# Substitutions in an antibody Fv against a Tdi1 domain protein

The target was a T6SS immunity protein Tdi1 C-terminal domain-containing protein from Sandaracinus amylolyticus.

Target sequence: MSFRAYFARVTVSSDEILKDWRWLVGPSREVWRVTTWGDAMLRDRDGSIDLLDLSEGVLLRIGGSEADVERALERVEVQDEWLRASLVDRQARLGMRPGVDECLAYRVPPIFGAGFGPENVEVRPIVPHFAFTGQLMQQVKALPAGTQIARLTVDGNDPGTQAPKRPWWRFW

Starting Fv: VH: QVQLQQSGPELVRPGVSVKISCKGSGYIYSLLGLHWVKQSHAESLEWIGVIYASFNSINYNQKFKDKATMTVDISSSTAYLELARLTSEDSAIYYCARIRRDSPGFAYWGQGTLVTVSS VL: DIVMTQTPKFLLVSAGDKVTITCKASQSVGYDLTWYQQKPGQSPKLLIYYADIRHAGVPDRFTGSGYGTDFTFTISTVQAEDLAVYFCQQYDNNSLTFGGGTKVEIK

Predicted starting complex, target first:
Amino acid sequence: MSFRAYFARVTVSSDEILKDWRWLVGPSREVWRVTTWGDAMLRDRDGSIDLLDLSEGVLLRIGGSEADVERALERVEVQDEWLRASLVDRQARLGMRPGVDECLAYRVPPIFGAGFGPENVEVRPIVPHFAFTGQLMQQVKALPAGTQIARLTVDGNDPGTQAPKRPWWRFW
Amino acid sequence: QVQLQQSGPELVRPGVSVKISCKGSGYIYSLLGLHWVKQSHAESLEWIGVIYASFNSINYNQKFKDKATMTVDISSSTAYLELARLTSEDSAIYYCARIRRDSPGFAYWGQGTLVTVSS
Amino acid sequence: DIVMTQTPKFLLVSAGDKVTITCKASQSVGYDLTWYQQKPGQSPKLLIYYADIRHAGVPDRFTGSGYGTDFTFTISTVQAEDLAVYFCQQYDNNSLTFGGGTKVEIK
């Protein structure tokens, strides 16, 4: 209904949330919102808003101000794009509702070959989740270009046989 | 707000290559996969592959592995599909398509590029 | 590769009828099943993802259901504007395949 239903209830500080993301977001951005899906909207010094996508390890400019972002979020397609609203609603129907300082998260990010289904989703504490994913994405982006993801796709199987299941991120 | 604009139709002779483009706007081409799809007939859609620009990772459908080459120019937000050694079987509409962030399903499609291979 | 068998291939119906289309996967795809509509001369349009979630702006007469290998797409009360080809699509891991399509025509 209201897009505000897709923001997490947060009592922890920006520094606690972002300590392992500063390599991407820099020293000055602060958390404006954490989404129920465990992403963050960050405010820069000039008031512009960026979306930190934990699954992809990217920072996307989404508005020049909080007011701009809130106006865009009145549209249902923007709620789905930025907040994953329909996925949050699906998980809520399955009884999966994060509490204070908690979020939804993929057990294994789909970019690493896992599915998008509800079995790959869990509730996590925000701070450990941001810390782990920040460290993971920093390491992944430091790897030789294309070698790990492309090699897991190619090296993990011949075309018709079983690849090794659950690569190293399975220890999540 | 996300838009995918493809290059115009191509009429080409057999045996040559063609390179078609897909320019994105309204988002960053970092990790979001860009897909290519071939439509030979109204009831025939075939996935060609996906390119993840930020990881420089490419996954081709085996059927197209020797036919298609996908590339991305991140600075211009433009993806390319090159088709080699064209035959009449390559005549089709080619679409670029993108998922939303981490969600399945192609929410965003280019308008299609008609490639016609004529002798 | 996962083969998607879509049936029927063709439907001729009257406005107001219920349309039912099925897709069967050759092996389980969990919930990773998508439905598209393609009207003549247009690009495909996403209707349903995760087997049963309607994409934003899709009317509620369009529904999807299923899990694993057997999936159903329904138009509860078909309208003249629903004349199109409908496709299912699986997106498991490193391979994406489409069903063969179902052409829906309205009398």
């Amino acid at each position: 209904m209201s897009f505000r239903a897709y923001f997490a209830r947060v009592t922890v500080s920006s520094d606690e949330i972002l300590k392992d993301w500063r390599w991407l977001v820099g020293p000055s951005r602060e958390v404006w919102r954490v989404t129920t899906w465990g992403d963050a909207m960050l405010r820069d010094r000039d008031g512009s808003i960026d979306l930190l996508d934990l699954s992809e390890g990217v920072l996307l400019r989404i508005g020049g101000s909080e007011a701009d972002v809130e106006r865009a979020l009145e549209r249902v397609e923007v709620q789905d794009e930025w907040l994953r609203a329909s996925l949050v609603d699906r998980q809520a129907r399955l009884g999966m509702r994060p509490g204070v300082d908690e979020c939804l998260a993929y057990r294994v990010p789909p970019i690493f070959g896992a599915g998008f289904g509800p079995e790959n989703v869990e509730v996590r504490p925000i701070v450990p989740h941001f810390a782990f994913t920040g460290q993971l994405m920093q390491q992944v982006k430091a790897l030789p270009a294309g070698t790990q993801i492309a090699r897991l796709t190619v090296d993990g199987n011949d075309p018709g046989t079983q690849a090794p299941k659950r690569p190293w991120w399975r220890f999540w | 707000q996300v838009q995918l604009q493809q290059s115009g139709p191509e009429l080409v002779r057999p045996g040559v290559s063609v390179k078609i483009s897909c320019k994105g706007s309204g988002y960053i081409y970092s990790l979001l996969g860009l897909h290519w799809v071939k439509q030979s007939h109204a009831e025939s859609l075939e996935w060609i592959g996906v390119i993840y620009a930020s990881f420089n990772s490419i996954n081709y459908n085996q059927k197209f592995k020797d036919k298609a080459t996908m590339t991305v120019d991140i600075s211009s937000s433009t993806a390319y599909l090159e088709l080699a050694r064209l035959t009449s079987e390559d005549s089709a509409i080619y679409y670029c398509a993108r998922i939303r962030r981490d969600s399945p399903g192609f929410a965003y499609w280019g308008q299609g590029t008609l490639v016609t291979v004529s002798s | 590769d996962i083969v998607m068998t879509q049936t029927p291939k063709f439907l001729l119906v009257s406005a107001g009828d219920k349309v039912t289309i099925t897709c069967k996967a050759s092996q389980s795809v969990g919930y990773d099943l998508t439905w598209y509509q393609q009207k003549p001369g247009q690009s495909p349009k996403l209707l349903i993802y995760y087997a049963d979630i309607r994409h934003a702006g899709v009317p509620d007469r369009f529904t999807g259901s299923g899990y694993g290998t057997d999936f159903t797409f329904t138009i509860s009360t078909v309208q003249a504007e629903d004349l199109a080809v409908y496709f299912c699509q699986q997106y498991d891991n490193n391979s994406l395949t489409f069903g063969g399509g179902t052409k829906v025509e309205i009398k």

In the starting model, VH CDR-H3 faced a charged patch of the target around Asp39, Asp53, Glu56, Glu81 and Arg84. CDR-H2 reached target Ile111, Val140 and Ile149, while VL covered the helix bearing Leu87 and Arg90 and the loop bearing Phe116. Residues are numbered sequentially along each chain.

All structures and effects on binding were computed, not measured. Each candidate was built on the incumbent, the best design so far, and compared with it.

## CDR-H3 and the charged patch

VH Arg101Tyr underperformed the starting design in silico. The arginine had formed salt bridges with target Asp39 and Asp53 and hydrogen bonds to the backbone of Glu81 and Trp82, despite the like charge of nearby Arg84. The candidate could not be placed reliably on the target. Losing those charge pairs with nothing to compensate was a plausible cause.

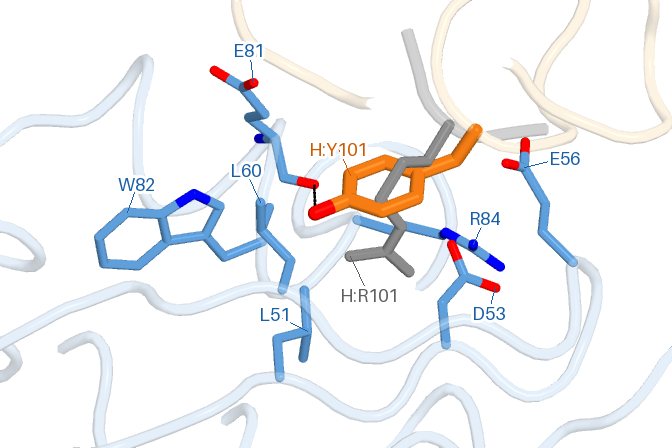
VH Arg101Tyr near target Asp53, Glu81, Trp82 and Arg84, with the old side chain gray, the new one orange and target residues blue. In every panel, a dashed line is a polar contact in that particular model; the text follows the consensus of the predictions, so the two can differ.

VH Asn56Thr + Ser57Met + Arg101Pro + Asp102Glu also gave a predicted loss. In CDR-H2, Asn56 and Ser57 had touched target Ala145 and Ile149, while Asp102 in CDR-H3 had paired with target Arg84 and hydrogen-bonded to Ser55. Proline could supply none of the arginine's salt bridges, but with no dependable pose, no single substitution could be blamed.

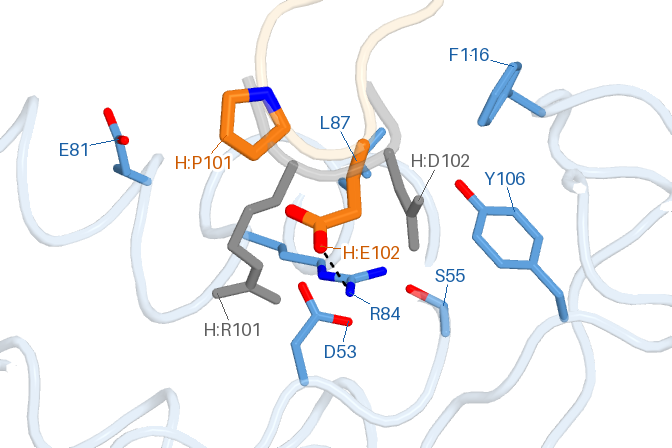
VH Asp102Glu and Arg101Pro near target Asp53, Ser55, Glu81 and Arg84.

VH Leu31Ile + Arg101Lys + VL Ile53Pro + Tyr91Ala scored below the incumbent. VH Leu31 had rested on target Glu56 and Val58, VL Ile53 on Ser86 and Arg90, and VL Tyr91 on Phe116. The binding mode was again uncertain. Keeping a positive charge at VH 101 was not enough in this combination, though the other substitutions may have been responsible.

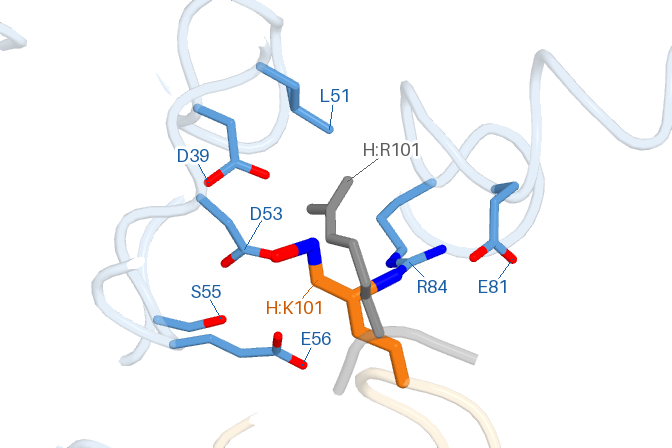
VH Arg101Lys near target Asp39, Asp53, Glu81 and Arg84.

VH Asn56Ile + Ser57Ile + Arg101Thr + Asp102Glu scored level with the incumbent and was not kept. The pose shifted. Thr101 hydrogen-bonded to target Glu56 and Arg84, Glu102 lay against Ser55, Tyr106 and Pro110, and Ile56 added a backbone hydrogen bond with Thr147. VH Leu31 lost its contacts while VH Tyr29 reached target Leu60. Arg101 was therefore replaceable, apparently because a rearranged interface could compensate.

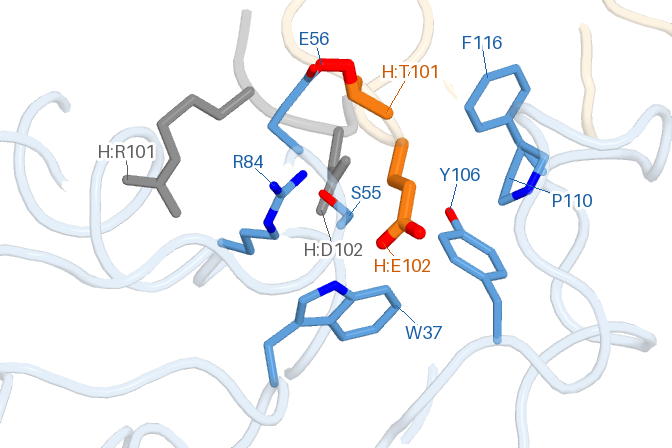
VH Arg101Thr and Asp102Glu near target Ser55, Glu56, Arg84 and Pro110, with the old binder laid onto the new pose.

## The VL face

VL Tyr50Thr produced a large predicted gain and became the incumbent. The CDR-L2 tyrosine had spanned target Leu87, Arg90 and Phe116, with a hydrogen bond to the Phe116 backbone. Threonine still touched Phe116 but hydrogen-bonded to Arg90. VL Asp32 now met target Gly115 and took over the bond to the Phe116 backbone, while VH Leu31 left Val58. The smaller side chain probably let the target loop settle against VL.

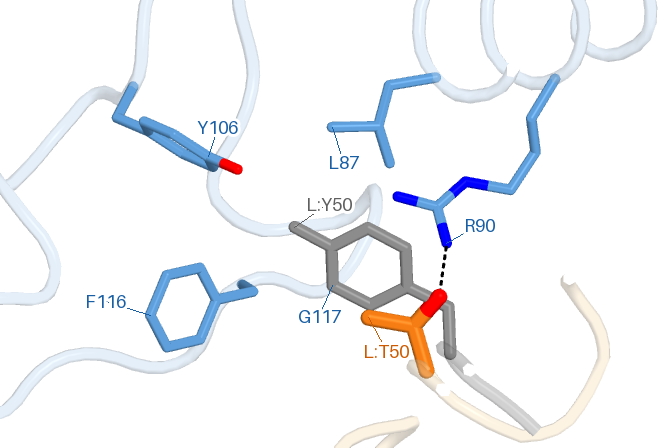
VL Tyr50Thr near target Leu87, Arg90 and Phe116.

VL Ile53Val left predicted binding essentially unchanged and was set aside. Isoleucine had contacted target Arg90, and valine touched both Ser86 and Arg90. VL Tyr49 and Ala56 gained contacts with target Leu87 and Asp80, while VL Asp32 lost Gly115. Either branched hydrophobic side chain seemed to suit this helix face.

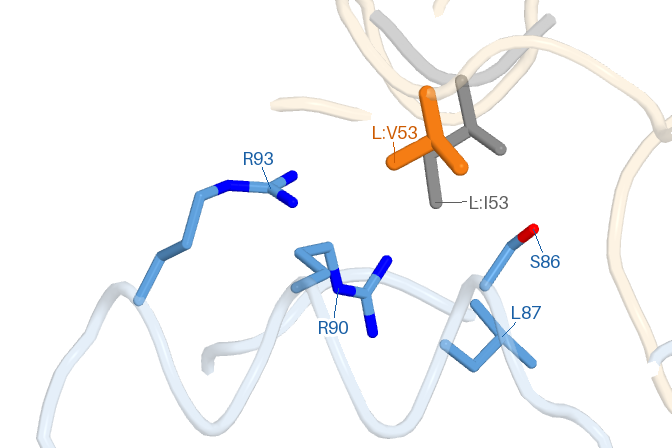
VL Ile53Val near target Ser86, Leu87 and Arg90.

With VL Tyr31Ile, predicted binding was weaker. The CDR-L1 tyrosine had lain along target Gly117, Pro118 and Glu119. Isoleucine no longer reached Glu119, and VL Thr50 lost its contact with Phe116. A broad ring, which stacks well on proline, probably supported this loop better.

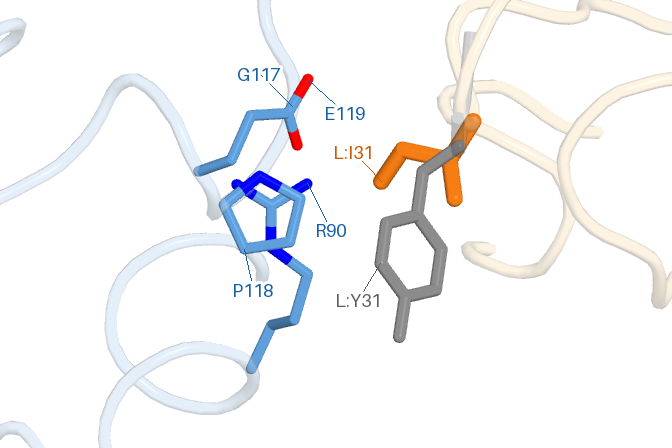
VL Tyr31Ile near target Gly117, Pro118 and Glu119.

VL Tyr91Ile made no appreciable difference in silico and was not adopted. Both side chains sat against target Phe116 from CDR-L3, suggesting that nonpolar bulk sufficed without a ring. New VH contacts with target Leu51, Asp80 and Met137 brought no net benefit.

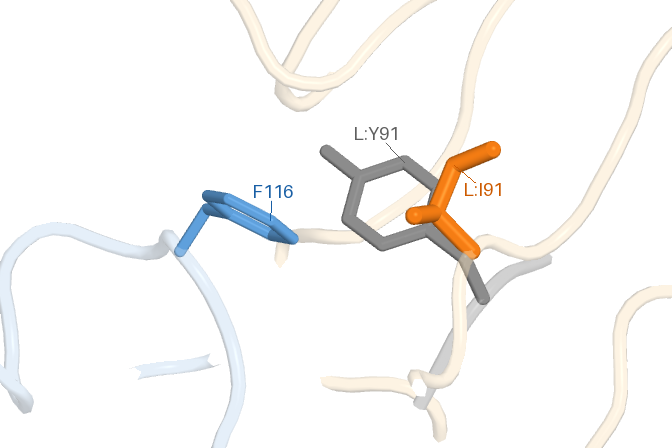
VL Tyr91Ile beside target Phe116.

## CDR-H3 and CDR-L3 around the Phe116 loop

VH Pro104Arg was expected to be a weaker binder than the incumbent. Like the proline, arginine touched target Phe116, and it added a hydrogen bond to the Ala114 backbone. However, VL Thr50 and Tyr91 both lost Phe116, and VL Ile53 lost Arg90. The long side chain appeared to disturb the VL packing that compact proline had allowed.

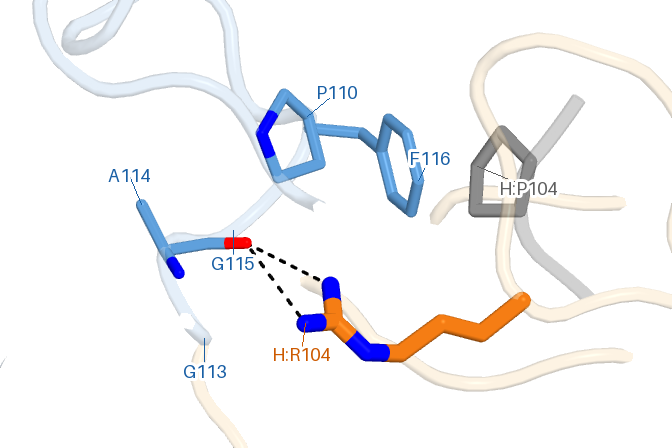
VH Pro104Arg near target Ala114, Gly115 and Phe116.

VL Asn93Arg neither gained nor lost in silico, so the incumbent stood. Asparagine had only grazed target Gly113. Arginine made fuller contact there but found no acidic partner, which may explain the indifference.

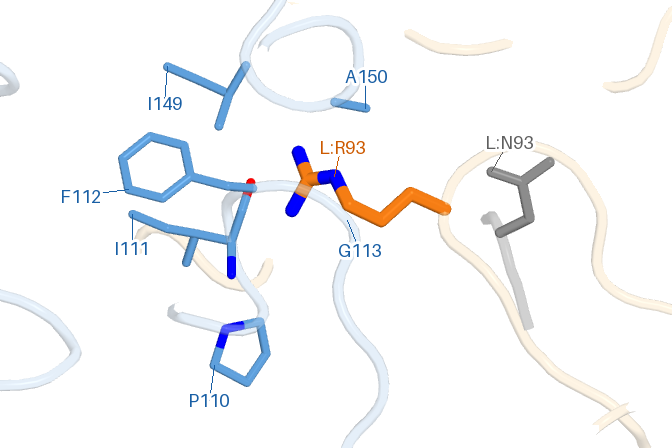
VL Asn93Arg near target Ile111, Phe112 and Gly113, with the old binder laid onto the new pose.

VL Ser95Thr underperformed in silico. Neither side chain made steady contact with the target, though VL Thr50 again lost its packing against Phe116. Any effect was presumably indirect, and the contacts did not reveal how it arose.

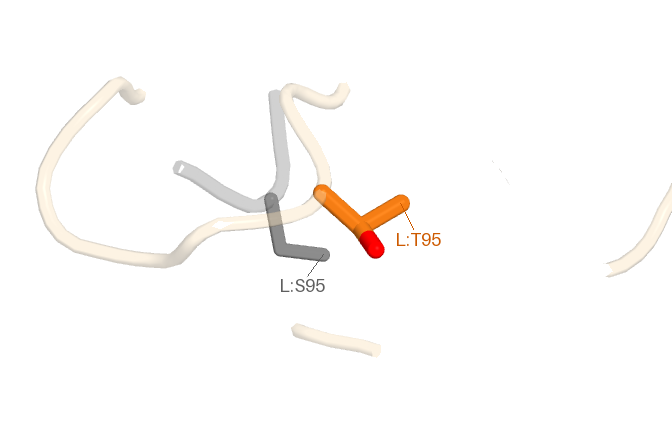
VL Ser95Thr, with the old binder laid onto the new pose and no target residue close enough to be drawn.

## The VH face

VH Tyr52Arg + Arg100Ile + Asp102Phe + VL Ile53Val outperformed the incumbent in silico and replaced it. The pose shifted. VH Asp102 had by then contacted only target Arg84, whereas phenylalanine nestled among Ser55, Glu56, Pro110, Ile111, Phe116, Phe171 and Trp172. VH Arg52 brushed target Trp169 and Phe171, where tyrosine had made no steady contact. VH Ile100 packed against target Glu81, which arginine had only skimmed, and VL Val53 extended from Arg90 to Ser86 and Leu87.

Removing an acid from beside target Asp53 and Glu56, and engaging the aromatic C-terminal tail, may both have helped. The gain belonged to the combination, although Ile53Val had been neutral on its own.

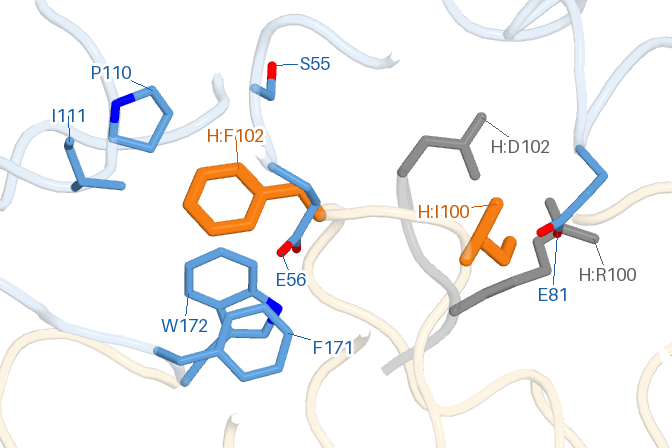
VH Asp102Phe and Arg100Ile near target Glu56, Glu81, Pro110, Ile111, Phe171 and Trp172.

VH Phe102His scored about the same as the new incumbent, and phenylalanine stayed. Histidine gave up the nonpolar cluster, instead touching target Trp37, Ser55 and Arg84 and hydrogen-bonding to Asp39 and Tyr106. VH Ile100 and VL Ala56 lost contacts. Polar bonds seemed to offset the lost packing, so the particular contacts of phenylalanine were not essential.

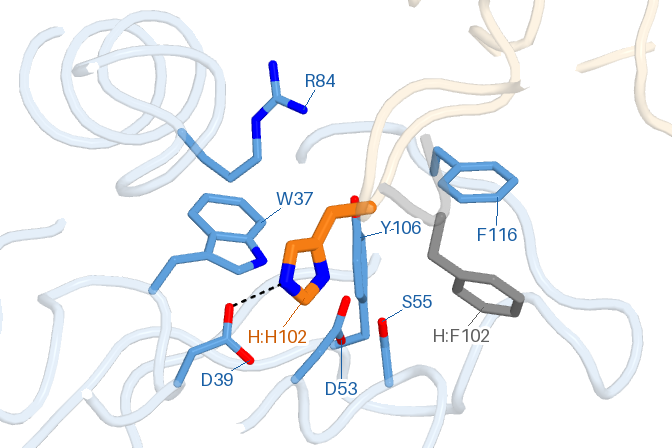
VH Phe102His near target Trp37, Asp39, Ser55, Arg84 and Tyr106.

VH Phe55Trp brought no predicted change and was not retained. The CDR-H2 phenylalanine had covered target Glu56, Met137, Val140 and Lys141. Tryptophan lost Lys141, reached Ile111 and Trp168, and hydrogen-bonded to Glu56. The smaller ring apparently served this largely nonpolar patch already.

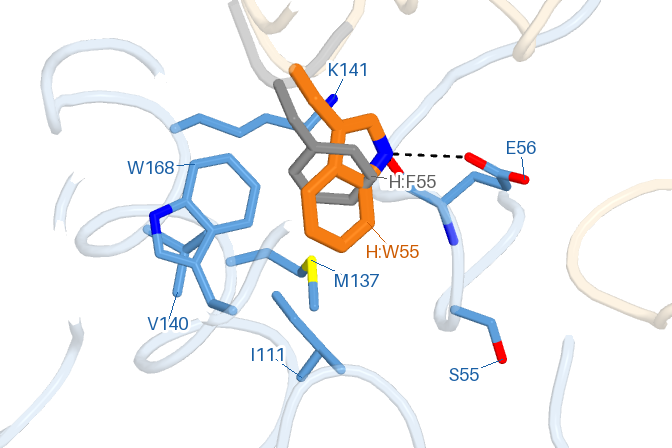
VH Phe55Trp near target Glu56, Ile111, Met137, Val140 and Trp168.

VH His35Phe gave a predicted gain and was carried forward. The CDR-H1 histidine had made only glancing contact with target Trp172, whereas phenylalanine packed against it. VH Phe55 gained target Ile111, and VH Asn59 picked up Phe171 as VH Phe102 released it. A more hydrophobic ring probably made a better seat for the terminal tryptophan.

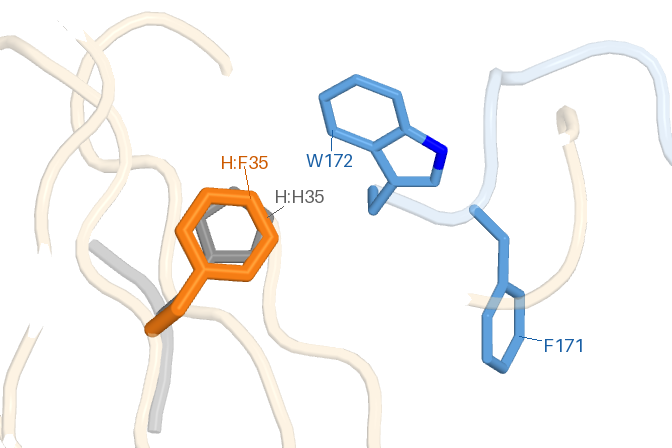
VH His35Phe near target Phe171 and Trp172.

## The interface as a whole

The best design carried VH His35Phe + Tyr52Arg + Arg100Ile + Asp102Phe and VL Tyr50Thr + Ile53Val. It scored far above the start, with a confidently modelled interface.

Final Fv: VH: QVQLQQSGPELVRPGVSVKISCKGSGYIYSLLGLFWVKQSHAESLEWIGVIRASFNSINYNQKFKDKATMTVDISSSTAYLELARLTSEDSAIYYCARIIRFSPGFAYWGQGTLVTVSS VL: DIVMTQTPKFLLVSAGDKVTITCKASQSVGYDLTWYQQKPGQSPKLLIYTADVRHAGVPDRFTGSGYGTDFTFTISTVQAEDLAVYFCQQYDNNSLTFGGGTKVEIK

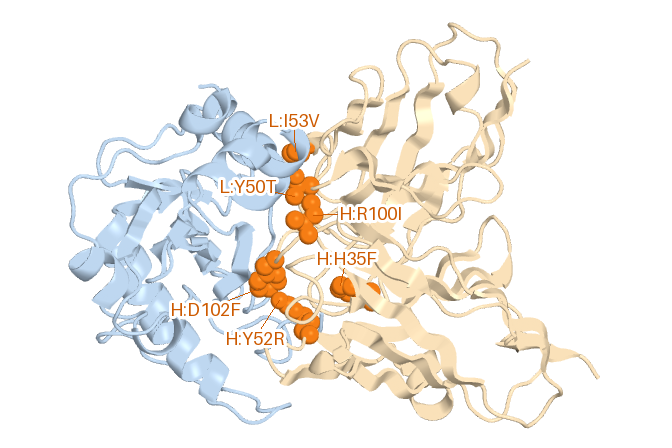
The whole final complex, with the target pale blue, the binder pale orange and side chains that differ from the start as orange spheres.

The predictions favored a close fit around target Phe116. That meant small, polar threonine at VL 50 bonding to target Arg90, VL Asp32 bonding to the loop backbone, compact proline at VH 104 and tyrosine at VL 31. Tyrosine or isoleucine served at VL 91, and isoleucine or valine at VL 53.

They also favored a hydrophobic seat for target Trp172, formed by VH Phe35 and Val50 with VL Tyr91 and Leu96. A ring suited VH 102 (phenylalanine or histidine) and VH 55 (phenylalanine or tryptophan). In the final model, VH Arg101 paired with target Asp39 and Asp53, and VH Arg52 with Glu56, although the latter was never tested alone.

The predictions argued against replacing VH Arg101 without compensating contacts, against tyrosine at VL 50 or arginine at VH 104, and against isoleucine at VL 31 or threonine at VL 95. Those last three substitutions all parted VL Thr50 from target Phe116, suggesting a contact worth protecting.